Mutating a minibinder against a DUF59 domain-containing protein

The target is a DUF59 domain-containing protein from a Chloroflexota bacterium.

Target sequence: MSEQTVSREDVIAVLEGVLDPELHLDIWNLGLVYEVKPDAGKVDIEMTLTSPMCPYGPQLISETQRSVEEMEKVDEVNIEIVWDPPWSMDMMSEDLKFMLGRG

Starting binder sequence: SKKEELERLLERLKNVEPGPRLKIAVMAANAMLVLEFGFNYGKDSEKGRRASALWKKIYDRKNQSEEERERNIEELREVFIEIMEEKIAEL

Backbone model:
Amino acid sequence: MSEQTVSREDVIAVLEGVLDPELHLDIWNLGLVYEVKPDAGKVDIEMTLTSPMCPYGPQLISETQRSVEEMEKVDEVNIEIVWDPPWSMDMMSEDLKFMLGRG
Amino acid sequence: SKKEELERLLERLKNVEPGPRLKIAVMAANAMLVLEFGFNYGKDSEKGRRASALWKKIYDRKNQSEEERERNIEELREVFIEIMEEKIAEL
């Protein structure tokens, strides 16, 4: 069994611990993370921000990168910020949307 | 109406069982207050500062037991009940 492989689920668990500093909710449940692609010791992440005007964007990107880089067996993290599609409340997790009455 | 939506969510928050569903309920309360009612976690709000501190503890997965996390989530429920009741009273 190879212990050199990081799983997508392991990365997601870390992302559930990274808070948007404006909303105080994790970036995974908010739906800010559009893609997570682990490949051996490399993790590529595609994510967005709640607004292009968010003053906390660099802080959030830095915290996300640091959090995933701290994972055992992760050697490289690449984060790409994308703006299309723009984020909306509909991108929140299904459990969160259901509780809000949107699902 | 927005007030009725907030009242329904408050009732859910008061009645949800401890555990994963409670965390989601508190997350929903937070999202509604911030995104739809402009709630500000600024330093000028005692309840906002308390909520912010609790969220930081809850998300600090490396340095807390499951029991501590559950207690912090329960405390956060109480804070959000107070915040939502105050907001409803203003509407």

All structures and binding outcomes here are computed predictions, and none has been measured in an experiment.

The first candidate carries two binder mutations, A28→K in helix 2 and S52→T in helix 3. A28 rests against the target's M99 and L100, while S52 grazes the target's H24. Predicted affinity is lower than for the starting design, and the binder cannot be placed with confidence. A long, charged lysine probably suits this hydrophobic patch poorly, although either mutation could be responsible.

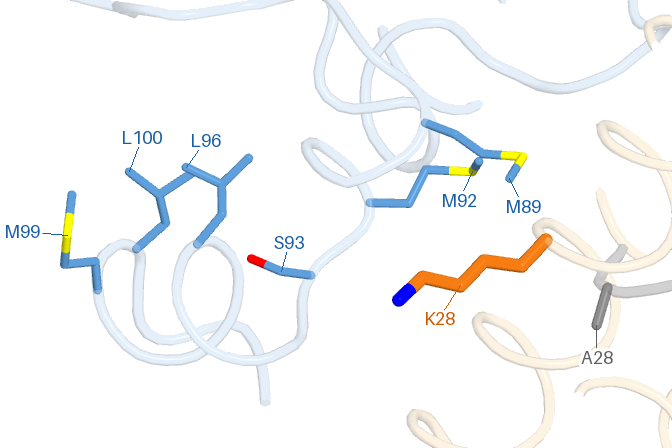
A28→K, with the old side chain in gray, the new one in orange and target residues, including L96, M99 and L100, in blue. Only one of the repeated predictions is pictured each time, with dashes for its possible hydrogen bonds; the text counts only contacts that most of the models share.

The next candidate pairs L9→Y in helix 1 with V34→L in helix 2. L9 only just reaches target M99 and L100, and V34 lies against target L23. The pair is predicted to weaken binding. No reliable complex emerges, so crowding by either larger side chain is only a possibility.

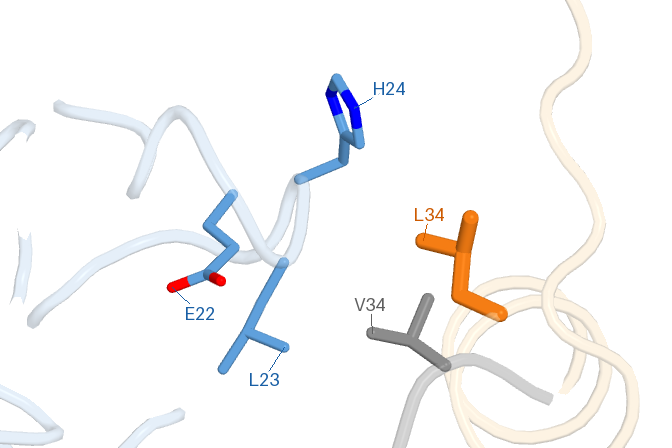
V34→L beside target E22, L23 and H24.

R12→I in helix 1 comes with S52→H. R12 lies along target M99 and hydrogen-bonds to its backbone, while S52 brushes target H24. Predicted affinity is about the same, and the starting design is retained. I12 keeps the packing without the hydrogen bond, and H52 settles against target H24. The binder's R8 now bonds to the backbone of target F98 and M99, but its Y59 loses contacts with target E16 and D26. The gains and losses may cancel.

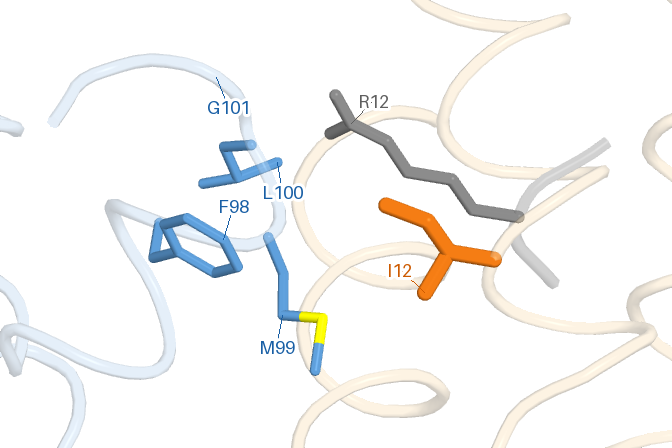
R12→I near target F98, M99 and L100.

Another candidate combines A25→Q in helix 2 with Y59→V in helix 3. A25 touches target M99, while Y59 covers target E16, G17, L19 and D26 and hydrogen-bonds to D26. Predicted affinity is much lower. The model finds no dependable binding arrangement, perhaps because glutamine crowds the methionine, valine cannot supply the tyrosine's hydrogen bonds, or both.

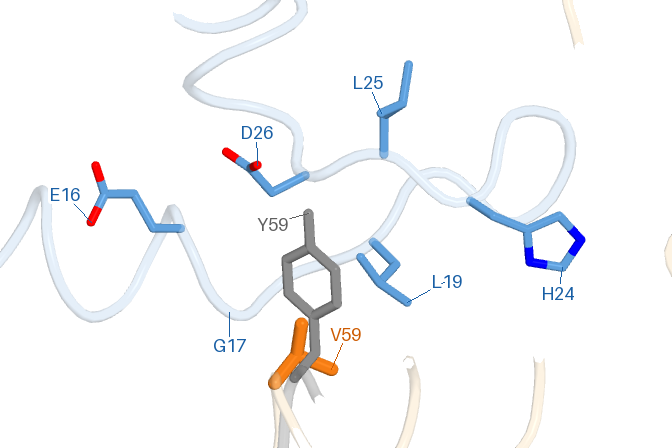
Y59→V with target E16, G17, L19 and D26.

A28→V, made alone, replaces the alanine that meets target M99 and L100. It is predicted to weaken binding greatly, and the binder's placement becomes uncertain. Valine is hydrophobic too, so the likely problem is shape: a branched side chain needs more room and is less at home in a helix.

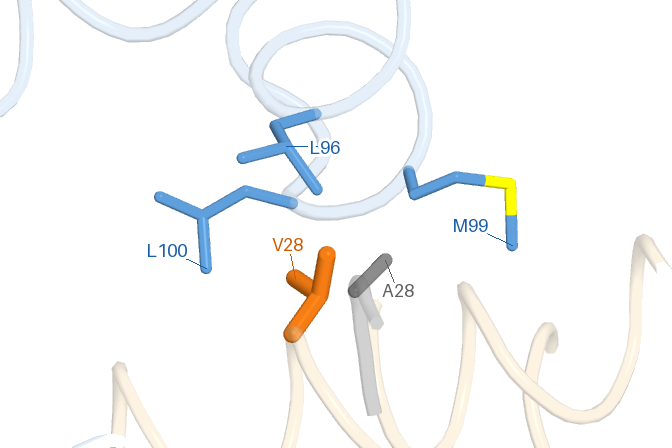
A28→V facing target L96, M99 and L100.

N30→S in helix 2 is tried with I73→M in helix 4. N30 hydrogen-bonds to the backbone of target L23 and touches target L25, whereas I73 has no consistent contact with the target. Predicted affinity is higher, and both mutations enter the best design so far. S30 keeps the hydrogen bond. In helix 1, L9 now packs against target M99 and R12 bonds to the backbone of target F98, while Y59 loses touch with target E16. The shorter serine may let the binder settle closer, but its effect cannot be separated from that of I73→M.

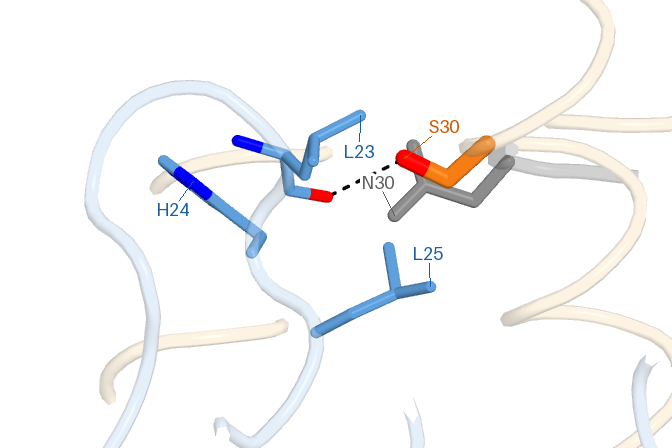
N30→S alongside target L23, H24 and L25.

Y59→V is now made by itself on the best design so far, where the tyrosine is modelled against target G17 and L19. The mutation is predicted to weaken binding. Valine still touches both residues, but the binder's W55 comes away from target H24, which suggests that the large ring helps position this part of helix 3.

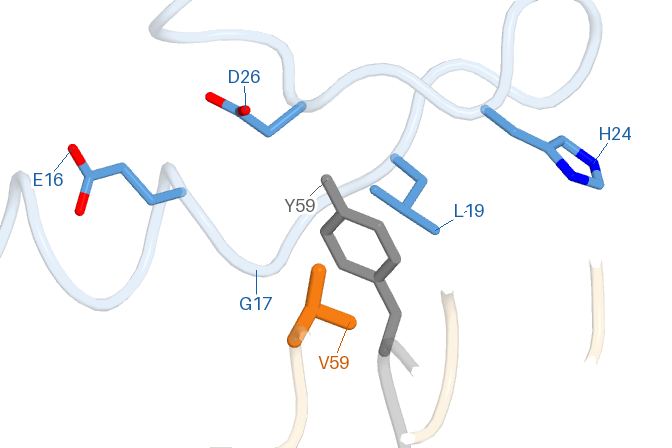
Y59→V near target G17, L19 and H24.

Y41→E changes a binder loop residue whose ring leans on target H24. The result is a far lower predicted affinity. Glutamate keeps that contact and even adds a hydrogen bond to the histidine, while V34 reaches target E22, but a hydrogen bond from the binder's S52 to target H24 disappears. The new bond probably cannot repay the loss of an aromatic ring and the cost of bringing a negative charge near the target's acidic E22.

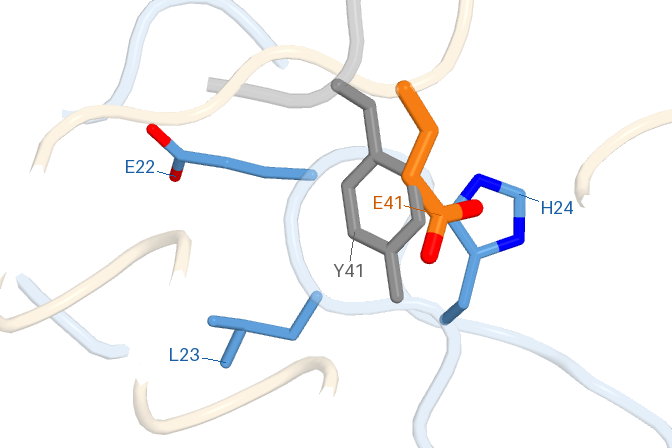
Y41→E next to target E22, L23 and H24.

W55→L replaces a helix 3 tryptophan that also lies against target H24. This is predicted to strengthen binding and is carried forward. Leucine preserves the contact, and the binder gains packing elsewhere: M27 against target L96, and both S30 and Y59 against target L25. A smaller hydrophobic side chain seems to let its neighbours approach more closely.

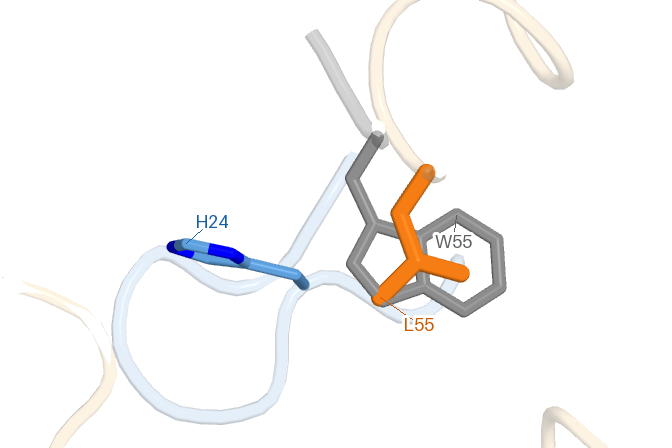
W55→L beside target H24.

The next candidate joins R12→K to K23→F. R12 contacts target M99 and hydrogen-bonds to its backbone, while the binder's K23, in helix 2, makes no lasting contact with the target. Predicted affinity is much higher, making this the best design so far. K12 does what arginine did, F23 has no steady contact either, and M27 loses its packing against target L96. The contacts do not explain the gain, and neither mutation can be credited alone.

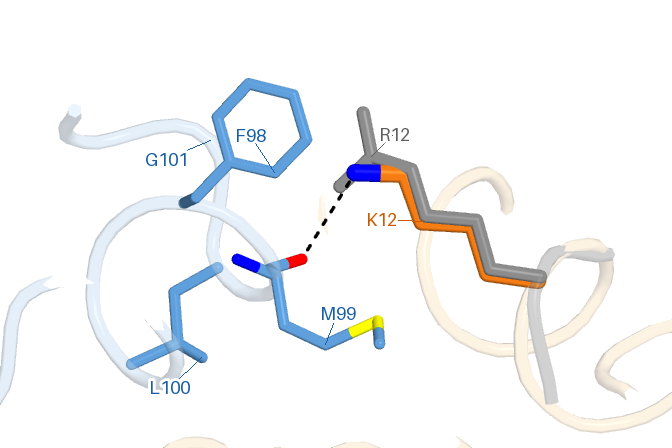
R12→K with target F98, M99 and L100.

A25→M is combined with Y59→N. A25 sits against target M99, and Y59 here spans target L19, L25 and D26, with hydrogen bonds to D26. Together the mutations are predicted to weaken binding severely, and no trustworthy complex is found. As before at these two positions, the likely causes are excess bulk at 25, loss of the ring at 59, or both.

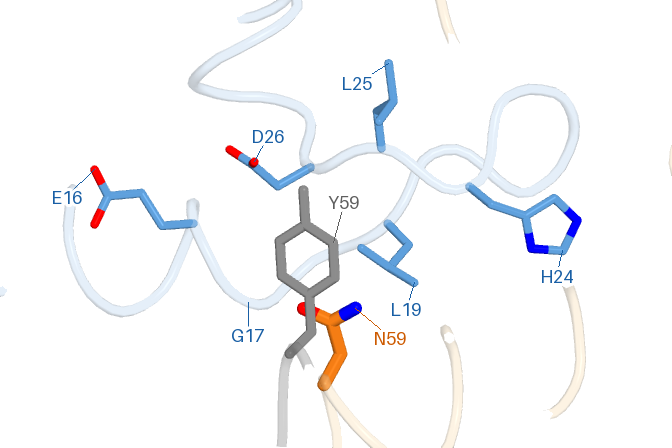
Y59→N among target L19, L25 and D26.

A28→L and L55→Q alter the alanine facing target M99 and L100 and the leucine touching target H24. Predicted affinity is far lower, with the binder's position left unresolved. Glutamine may weaken a hydrophobic contact, but the result also fits a shortage of space at position 28, where candidates with lysine, valine and leucine all fare worse.

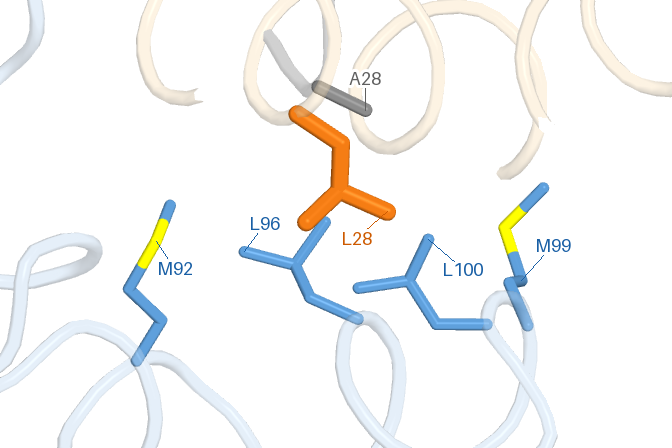
A28→L opposite target M92, L96, M99 and L100.

M27→R and S30→L both fall in helix 2. M27 lies against target L25 and N29, while S30 touches target L25 and hydrogen-bonds to the backbone of target L23. This candidate is predicted to weaken binding greatly. Its contacts cannot be modelled reliably, but leucine has no side-chain hydrogen bond to offer and arginine brings charge to a partly hydrophobic surface, so either could contribute.

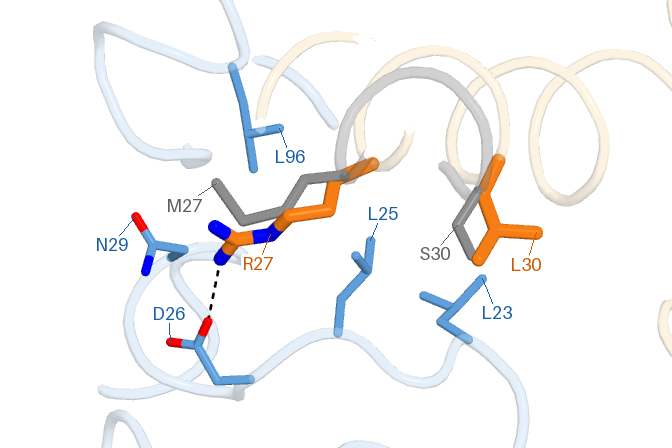
M27→R and S30→L with target L23, L25 and N29.

L35→Y changes a helix 2 leucine that nestles among target L23, W87 and M89. Predicted affinity is lower. Tyrosine retains the tryptophan and methionine contacts, but both it and the binder's Y41 lose target L23, and L55 loses target H24. The longer, rigid ring may push the binder away from that target loop.

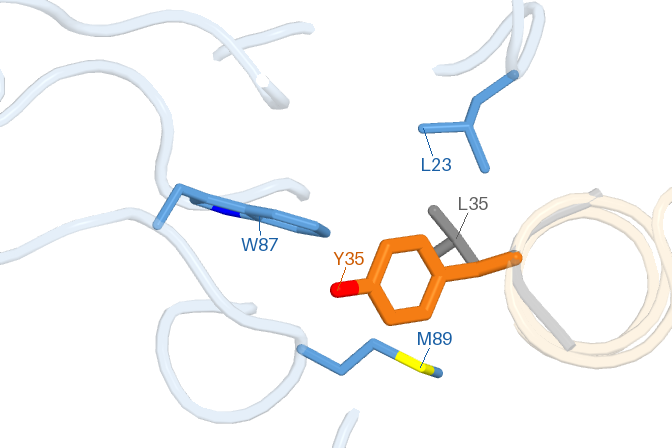
L35→Y among target L23, W87 and M89.

A25→R is a single mutation of the alanine adjoining target M99. It gives a much lower predicted affinity. Arginine still touches the methionine, and M27 regains target L96, but L9 and K12 both lose their hold on target M99, including the backbone hydrogen bond. The long side chain appears to displace helix 1, consistent with the results for candidates carrying glutamine or methionine here.

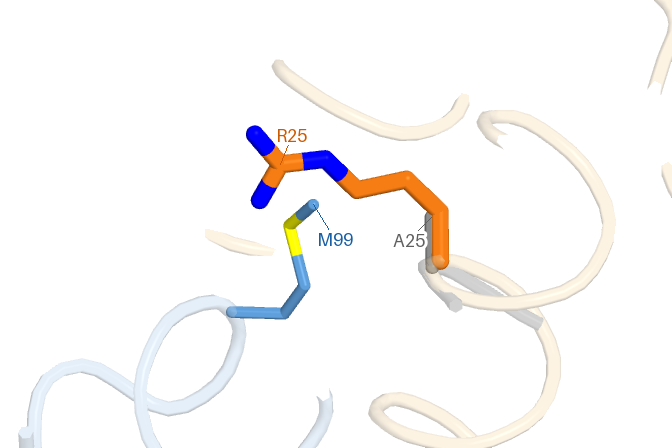
A25→R against target M99.

A31→L and L35→K lie a turn apart in helix 2. A31 lightly brushes target L23, L25, M92 and L100, and L35 contacts target L23, W87 and M89. The pair is predicted to weaken binding sharply. L31 packs against target M89 and M92. K35 keeps target L23 and forms a salt bridge with target E22, which V34 now also touches, but gives up target W87 and M89. Again Y41 loses target L23 and L55 loses target H24. Bulk at 31 or charge at 35 probably disturbs the fit more than the new contacts help it.

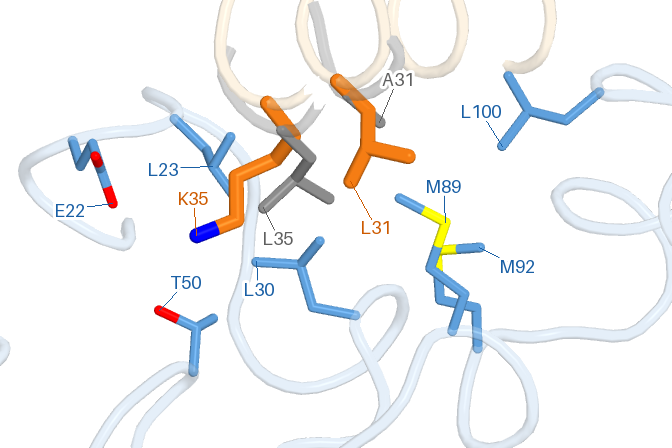
A31→L and L35→K with target E22, L23, M89 and M92.

M27→I is paired with E36→N, also in helix 2. M27 touches target L25 and N29, and E36 forms a salt bridge with target R102. Predicted affinity is lower. Isoleucine keeps the methionine's contacts and adds target L96, but N36 merely grazes target M89, and Y41 loses target L23. The missing salt bridge is a plausible cause, though a branched residue at 27 may also carry a cost.

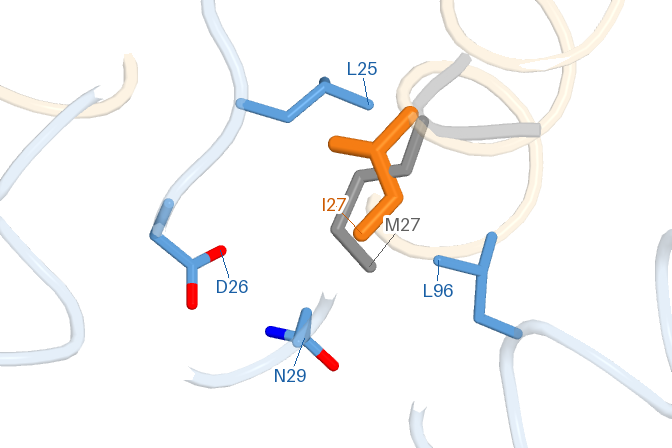
M27→I near target L25, N29 and L96.

The best design overall carries R12→K, K23→F, N30→S, W55→L and I73→M. Its predicted affinity is much higher than that of the starting design, and its interface is modelled with confidence.

Final binder sequence: SKKEELERLLEKLKNVEPGPRLFIAVMAASAMLVLEFGFNYGKDSEKGRRASALLKKIYDRKNQSEEERERNMEELREVFIEIMEEKIAEL

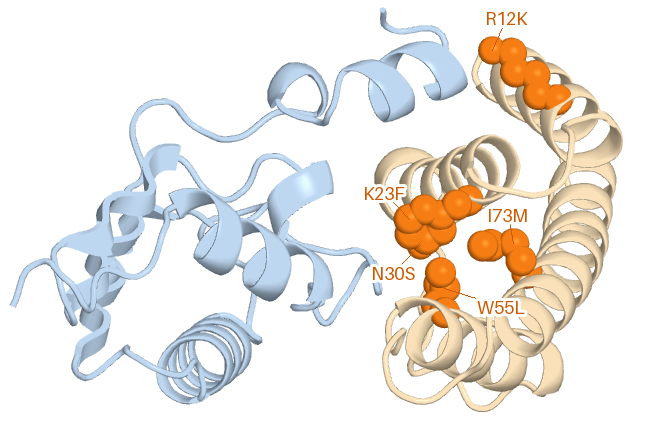
The whole final complex, with the target in pale blue, the binder in pale orange and the side chains that differ from the start as orange spheres.

The predictions favor a binder that lays helix 2 closely across two parts of the target, the helix bearing M99 and L100 and the loop from L23 to D26. Toward the target helix, they favor alanine at binder positions 25 and 28, surrounded by the hydrophobic L9, I24 and M32, with lysine at 12 reaching the backbone of target M99. Toward the loop, they favor a small hydrogen-bonding residue at binder position 30, leucine over tryptophan at 55, and tyrosines at 41 and 59, supported by M27, V34 and S52. Leucine at 35 suits the patch formed by target L23, W87 and M89, and glutamate at 36 complements target R102. The binder's K12 and S30 enter only together with F23 and M73, respectively, so those pairs are best kept intact.

The predictions disfavor larger side chains at binder positions 25 and 28, and possibly 31, as well as replacing either tyrosine or putting a ring or, probably, a charge at 35. An added hydrogen bond or salt bridge does not ensure higher predicted affinity, and preserving the close fit of the neighbouring side chains appears to matter more.